# Designing a minibinder against mouse 5-formyltetrahydrofolate cyclo-ligase

A phenylalanine on a loop of mouse 5-formyltetrahydrofolate cyclo-ligase marks the site studied here, where it meets side chains from two helices of a 77-residue minibinder. All structures and outcomes below are computed predictions, untested in the laboratory.

Target sequence: AAVTVNSAKRGLRAELKQRLRALSAEERLRQSLLLTQKVIAHNQYQNSKRISIFLSMQDEVETEVIIKDIFKQGKICFIPRYQFQSNHMDMVRLTSSEEIALLPKTSWNIHQPGEGDVREEALSTGGLDLIFLPGLGFDKDGNRLGRGKGYYDTYLKRCVQHQEVKPYTMALAFKEQICPQIPVDEHDMKVDEVLYEDSPAS

Starting binder: GELERYRRKVRRMIKQAQKMVREVIAEADDDDRPKFEGLLQKLKDLLVALERADLAGLERIEKMVYDVFWNVAVAIS

Modelled complex:
Amino acid sequence: AAVTVNSAKRGLRAELKQRLRALSAEERLRQSLLLTQKVIAHNQYQNSKRISIFLSMQDEVETEVIIKDIFKQGKICFIPRYQFQSNHMDMVRLTSSEEIALLPKTSWNIHQPGEGDVREEALSTGGLDLIFLPGLGFDKDGNRLGRGKGYYDTYLKRCVQHQEVKPYTMALAFKEQICPQIPVDEHDMKVDEVLYEDSPAS
Amino acid sequence: GELERYRRKVRRMIKQAQKMVREVIAEADDDDRPKFEGLLQKLKDLLVALERADLAGLERIEKMVYDVFWNVAVAIS
């Protein structure tokens, strides 16, 4: 069963990557701005104070405008950092949207705080109200297909263990990332909501 | 001494990164596999370079290992 699930996941990842490569930069921007409007109007976002949000890869919904709004609204922003020794992902504080351009950049053009950069970690300082998640694919039941490692699934389990009130989880997806069904195993965590162009406002 | 202690630390880092990259290669699709194989070769080369590195060399190698790790971690997150 696990081997069958892993094979299905690998095949679906390849298909989703192909769909994403076919999206023009114009279409990615159009959907990203539309989703930004949905986020800013969303009750969960408006009522959240401590928020983690990803720094978009090229094939992800662009989060820059959402990040700017987080700071405009006086909310507290955290971003992913991957820790080498522990092989964990943590959420660490970002102090302004302008800080992103000043972060170290890897040879693959990925921004991340450096290994010696001491920062507030969300779980040790009060936890999170809202977590924005990326992924390669999603289904309408809230199942998420990530890029392979399960960093977000592991992090969400830590949140549940550390926080009395679990954070609300919101995936941001291009409509082309919505699948009829995502293969899942016992370690996969559902998201509370998947936002895409045609998602219900309800 | 201190230099050899640091060399041992960096060696452990390279081995840890190699383990991570090998696991990623095993699950990679055909389009992604070559770039991860390239990273594994880079780590192998760094392991060779490590044995004759002075302090500045060790610092450069350590930075390059973090670079590999962060690229891979984001790519598979």

That phenylalanine is target F84, which lies against binder helices 1 and 3. Helices 2 and 3 meet target W108, while acidic residues around the binder's first loop pair with target K17 and R21. Each round starts from the best design so far.

1. What does D31Y do in the binder's first loop? The design ranks slightly better, and Y31 is kept. The aspartate forms a salt bridge with target R21, whereas the tyrosine packs against it. A broad ring may suit arginine's flat end and long stem.

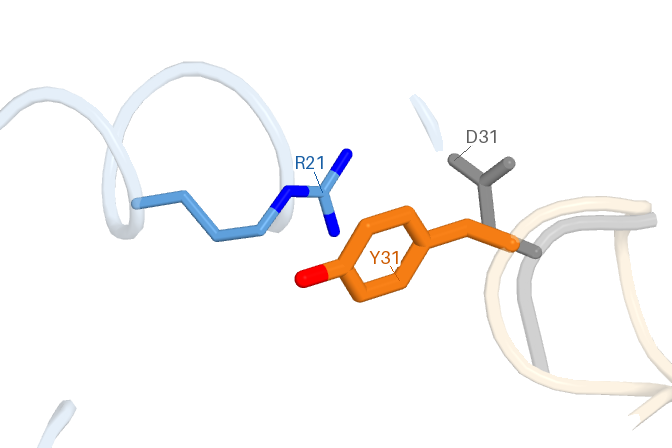
D31Y beside target R21, with the old side chain gray, the new one orange and the target blue. Only one of the repeated predictions is pictured each time, with dashes for its possible hydrogen bonds; the text follows the consensus of the predictions, so the two can differ.

2. How does M20F fare in helix 1? The ranking is about the same, so the mutation is set aside. Methionine only grazes target N87 and Y151. Phenylalanine rests more fully on N87, apparently to little effect.

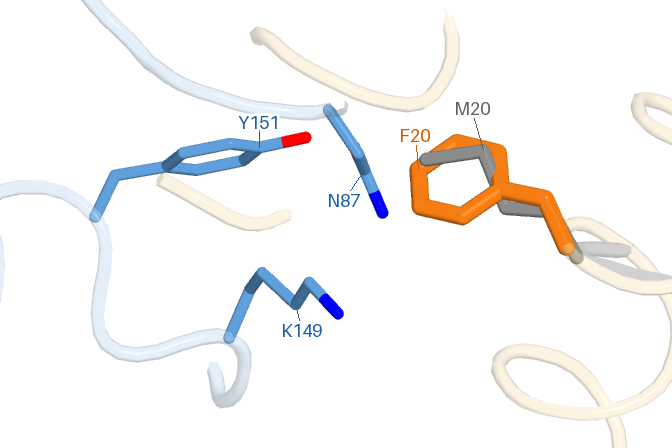
M20F with target N87, K149 and Y151.

3. What if M20F comes with W70I in helix 3? This pair is predicted to bind better, and both are carried forward. F20 only brushes the target. I70 keeps tryptophan's contacts with target T106 and Q112 and trades G114 for I110. Since M20F alone changes little, the gain probably comes from the compact isoleucine meeting nonpolar I110.

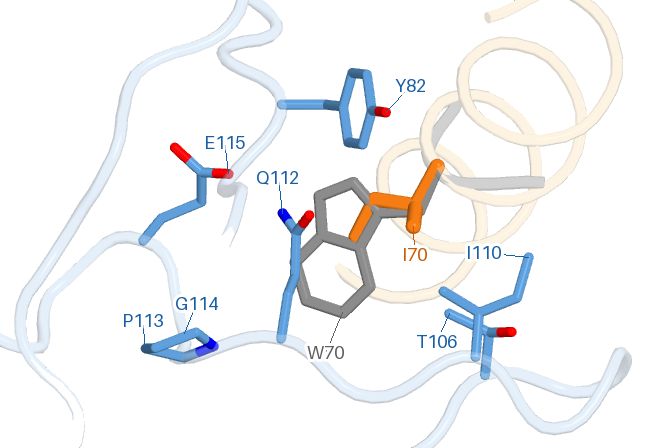
W70I among target residues including T106, I110, Q112 and G114.

4. Does I76Q, at the end of helix 3, matter? The prediction hardly moves, and I76 stays. Glutamine loses the backbone hydrogen bond to target G148 but keeps the backbone bond and packing with K149, neither of which seems to require isoleucine.

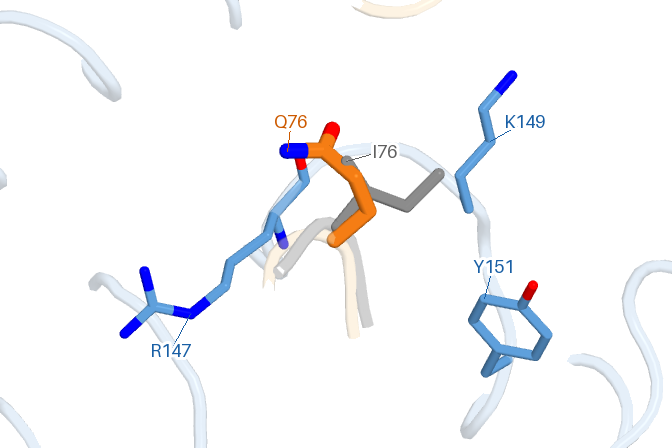
I76Q with target R147, K149 and Y151.

5. What follows from E62R in helix 3? The design ranks about level and is not kept. Glutamate has no stable partner, while arginine forms a salt bridge with target E115. Some packing on target F84 and W108 is lost elsewhere, which may cancel any benefit.

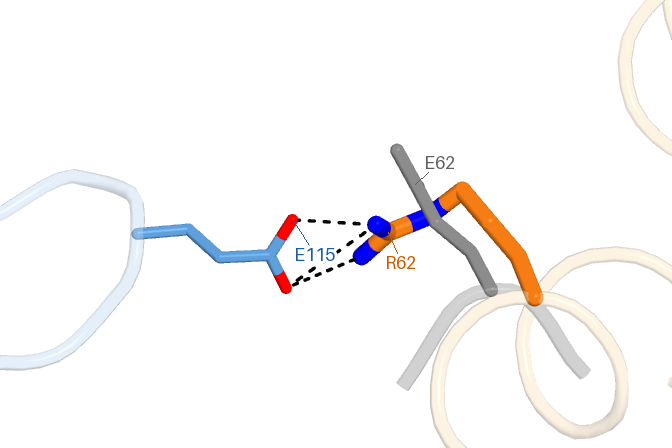
E62R with target E115.

6. How do L39F in helix 2 and I76Y fare together? By the model, this design is far less likely to bind. F39 still lies against target W108. Y76 shifts its packing from target K149 to R147 and loses the backbone bond to G148. Binder S77 also loses its backbone bond to R147, and binder F36 leaves W108. Either new ring could be crowding its neighbors.

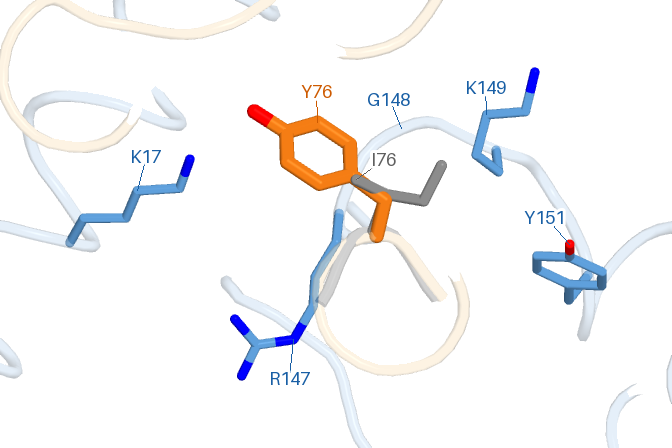
I76Y with target K17, R147, G148, K149 and Y151.

7. What about Y31E with Y66Q in helix 3? Predicted binding is essentially unchanged, and neither is kept. E31 restores the salt bridge to target R21 and touches K17. Q66 gives up packing on target F84 and E115 for a hydrogen bond to E115. The polar contacts may roughly repay the lost packing.

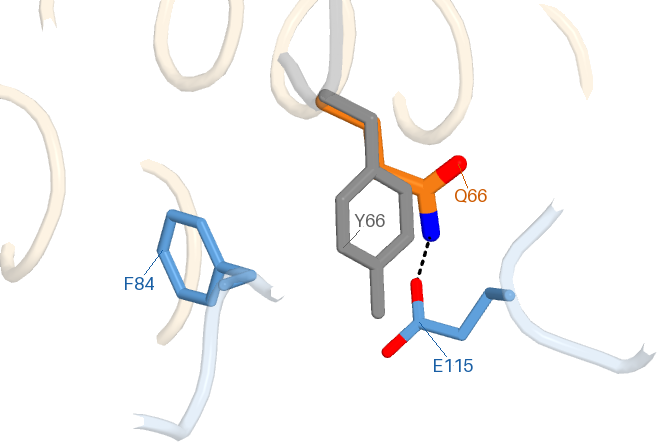
Y66Q with target F84 and E115.

8. What happens with F36E in helix 2 and F69I in helix 3? The design ranks far worse. Residue 36 loses its hold on target W108, and residue 69 keeps target F84 but no longer reaches Y82 or Q83. A charged group is a poor substitute for a ring beside tryptophan, though either mutation could account for the drop.

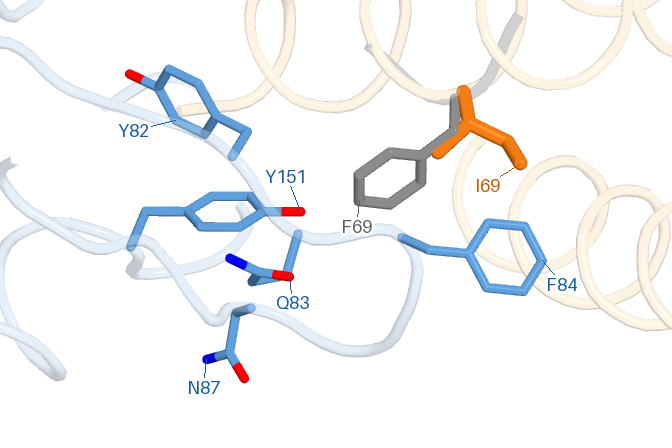
F69I with target Y82, Q83, F84, N87 and Y151.

9. Where do Q16W in helix 1 and D67H in helix 3 lead? The pair is predicted to bind far worse. Tryptophan spreads over target F84, Q85 and S86 but lacks glutamine's hydrogen bond to the F84 backbone. Histidine merely skims target K105, giving up aspartate's packing on T106 and hydrogen bonds to S107. Added bulk seems not to replace these polar anchors.

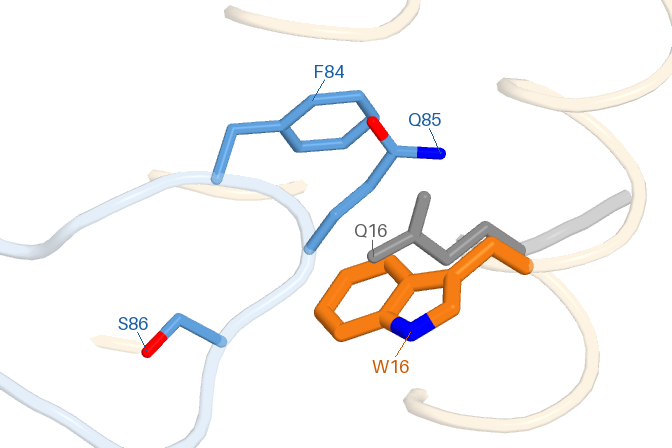
Q16W with target F84, Q85 and S86.

10. Does I70L make a difference? It ranks worse, so I70 remains. Leucine touches the same target residues, T106, I110 and Q112, and adds Y82, so the local contacts do not explain the result. Farther off, binder Q16 loses its bond to the target F84 backbone and binder D29 its salt bridge to K17.

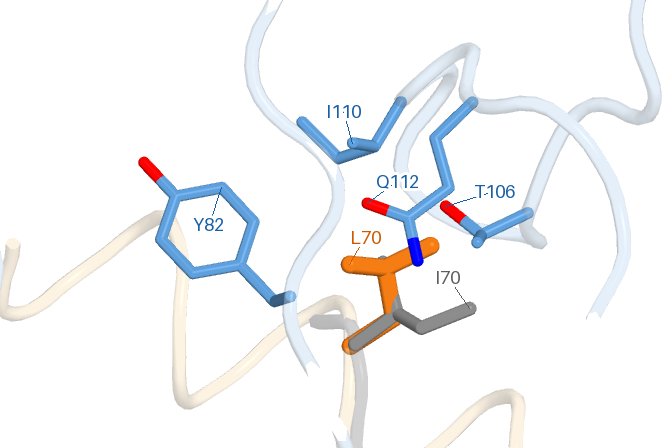
I70L with target Y82, T106, I110 and Q112.

11. What if D67H is paired with Q16M? The model finds binding far less likely. Methionine leaves target F84 for Q85 and cannot supply glutamine's hydrogen bond, while H67 makes no lasting contact. D67H is common to this round and round 9, which makes it a suspect, but both also remove Q16.

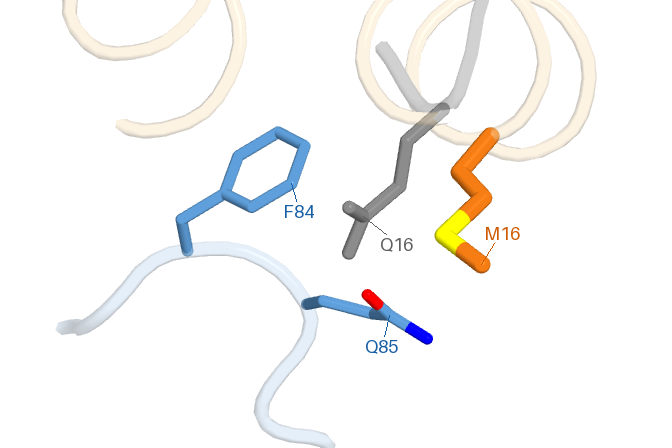
Q16M with target F84 and Q85.

12. How does the binder take D29Y in its first loop and N71L in helix 3? It ranks far worse. Y29 exchanges a salt bridge with target K17 for packing along N6, K9, R10 and R13. L71 touches target W108 and I110 but cannot make asparagine's hydrogen bonds to T106 and S107. Salt bridges from binder E27 and D32 also disappear, so lost polar pairing is a plausible cause.

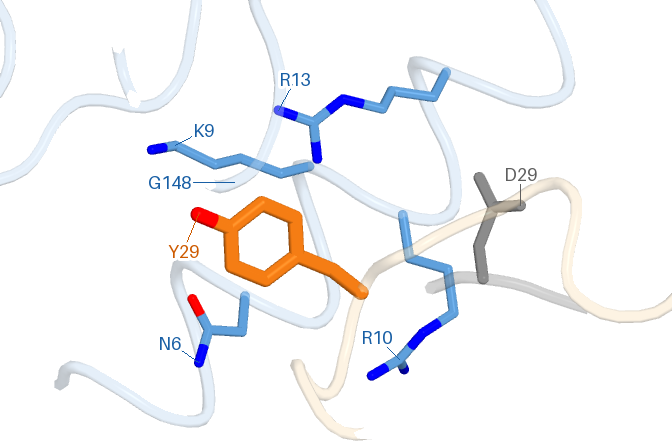
D29Y with target N6, K9, R10 and R13, the old binder overlaid on the new pose.

13. What comes of Y66L with F69H? The design is about as likely to bind as before, by the model, and is not adopted. Leucine packs against target F84 and E115 as tyrosine does. Histidine holds F84 but lets go of Y82 and Q83, which suggests those contacts are dispensable here.

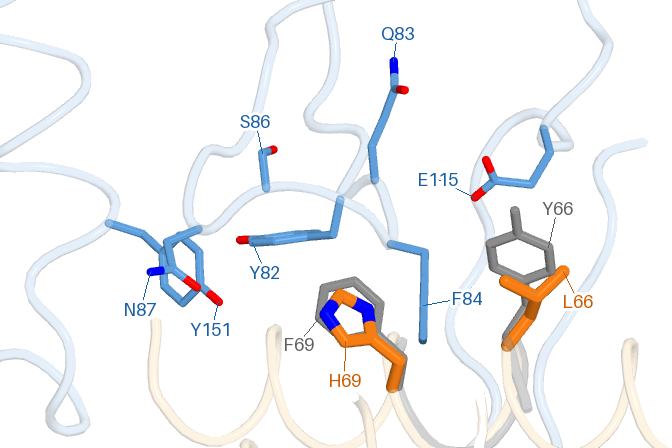
F69H and Y66L among target residues including Y82, Q83, F84 and E115.

14. And L39I with F69V? Predicted binding is worse. I39 still meets target W108, and V69 retains only F84. Binder M13 and F36 also slip off F84 and W108, respectively. H69 has the same partner as V69 in round 13, so the cost may lie in losing a flat ring, or in placing beta-branched residues in helices.

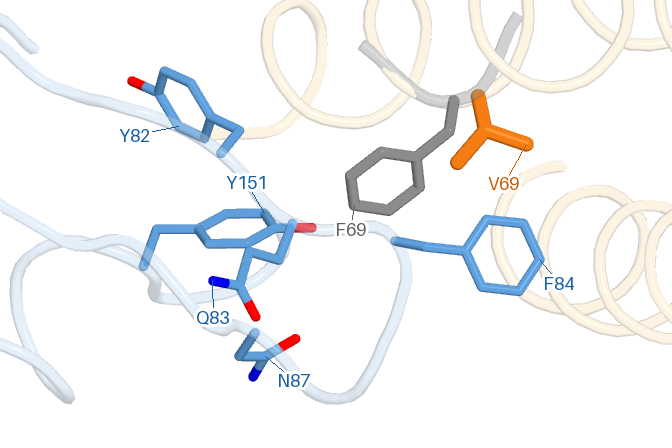
F69V with target Y82, Q83, F84, N87 and Y151.

15. What does F69H do alongside Y31H? The design probably ranks worse, and neither is kept. H31 stays against target R21 and adds a hydrogen bond to it. H69 keeps F84 and bonds to the target Q83 backbone, but stops packing on Y82 and Q83. Binder Q16 and A17 come away from F84, which may outweigh the new bonds.

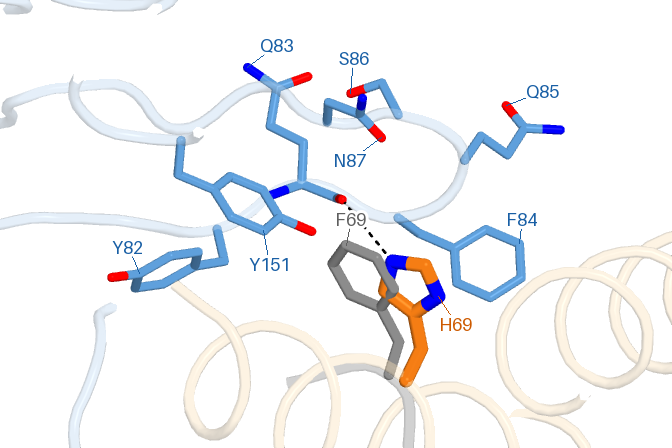
F69H among target residues including Y82, Q83, F84 and Q85.

16. How does K35R in helix 2 combine with Y66L? The pair is predicted to bind slightly better, and both are kept. R35 lies against target W108 and L66 against F84 and E115, just as their predecessors do. Elsewhere, binder Q16 gains a bond to the target Q85 backbone and F20 settles on N87. The fit may be subtly closer, but neither mutation can be credited alone.

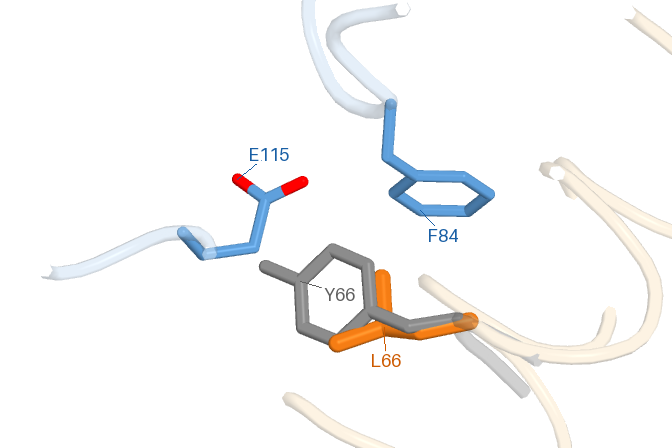
Y66L with target F84 and E115.

The best design overall comes from round 16. It carries M20F, D31Y, K35R, Y66L and W70I, ranks far better than the start, and has a confidently predicted interface.

Final binder: GELERYRRKVRRMIKQAQKFVREVIAEADDYDRPRFEGLLQKLKDLLVALERADLAGLERIEKMVLDVFINVAVAIS

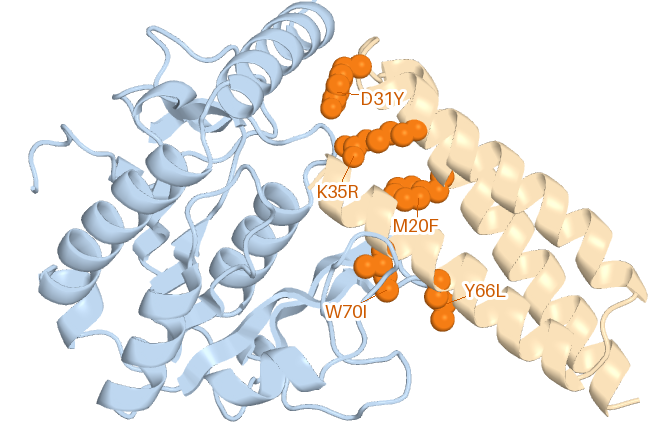
The final complex, with the target pale blue, the binder pale orange and side chains that differ from the start as orange spheres.

The predictions favor a binder that covers target F84 and W108. Binder M13, A17, V65, L66 and F69 give F84 nonpolar surroundings, with a ring apparently preferred at 69. Binder F36, L39 and the long side chain of R35 cover W108. At binder position 70, next to target I110, isoleucine is favored over tryptophan and leucine.

Around this packing, the favored designs keep hydrogen bonds from binder Q16 to the target F84 backbone, and from D67 and N71 to the target loop at T106 and S107. They also keep acidic D29 and D32 near target K17, and slightly prefer tyrosine to aspartate against R21. Binder positions 20, 62 and 66 tolerate some variety. The changes to avoid, each seen only in paired mutations, are replacing the polar anchors with bulkier or nonpolar residues, removing the rings at 36 and 69, and adding rings at 39 and 76.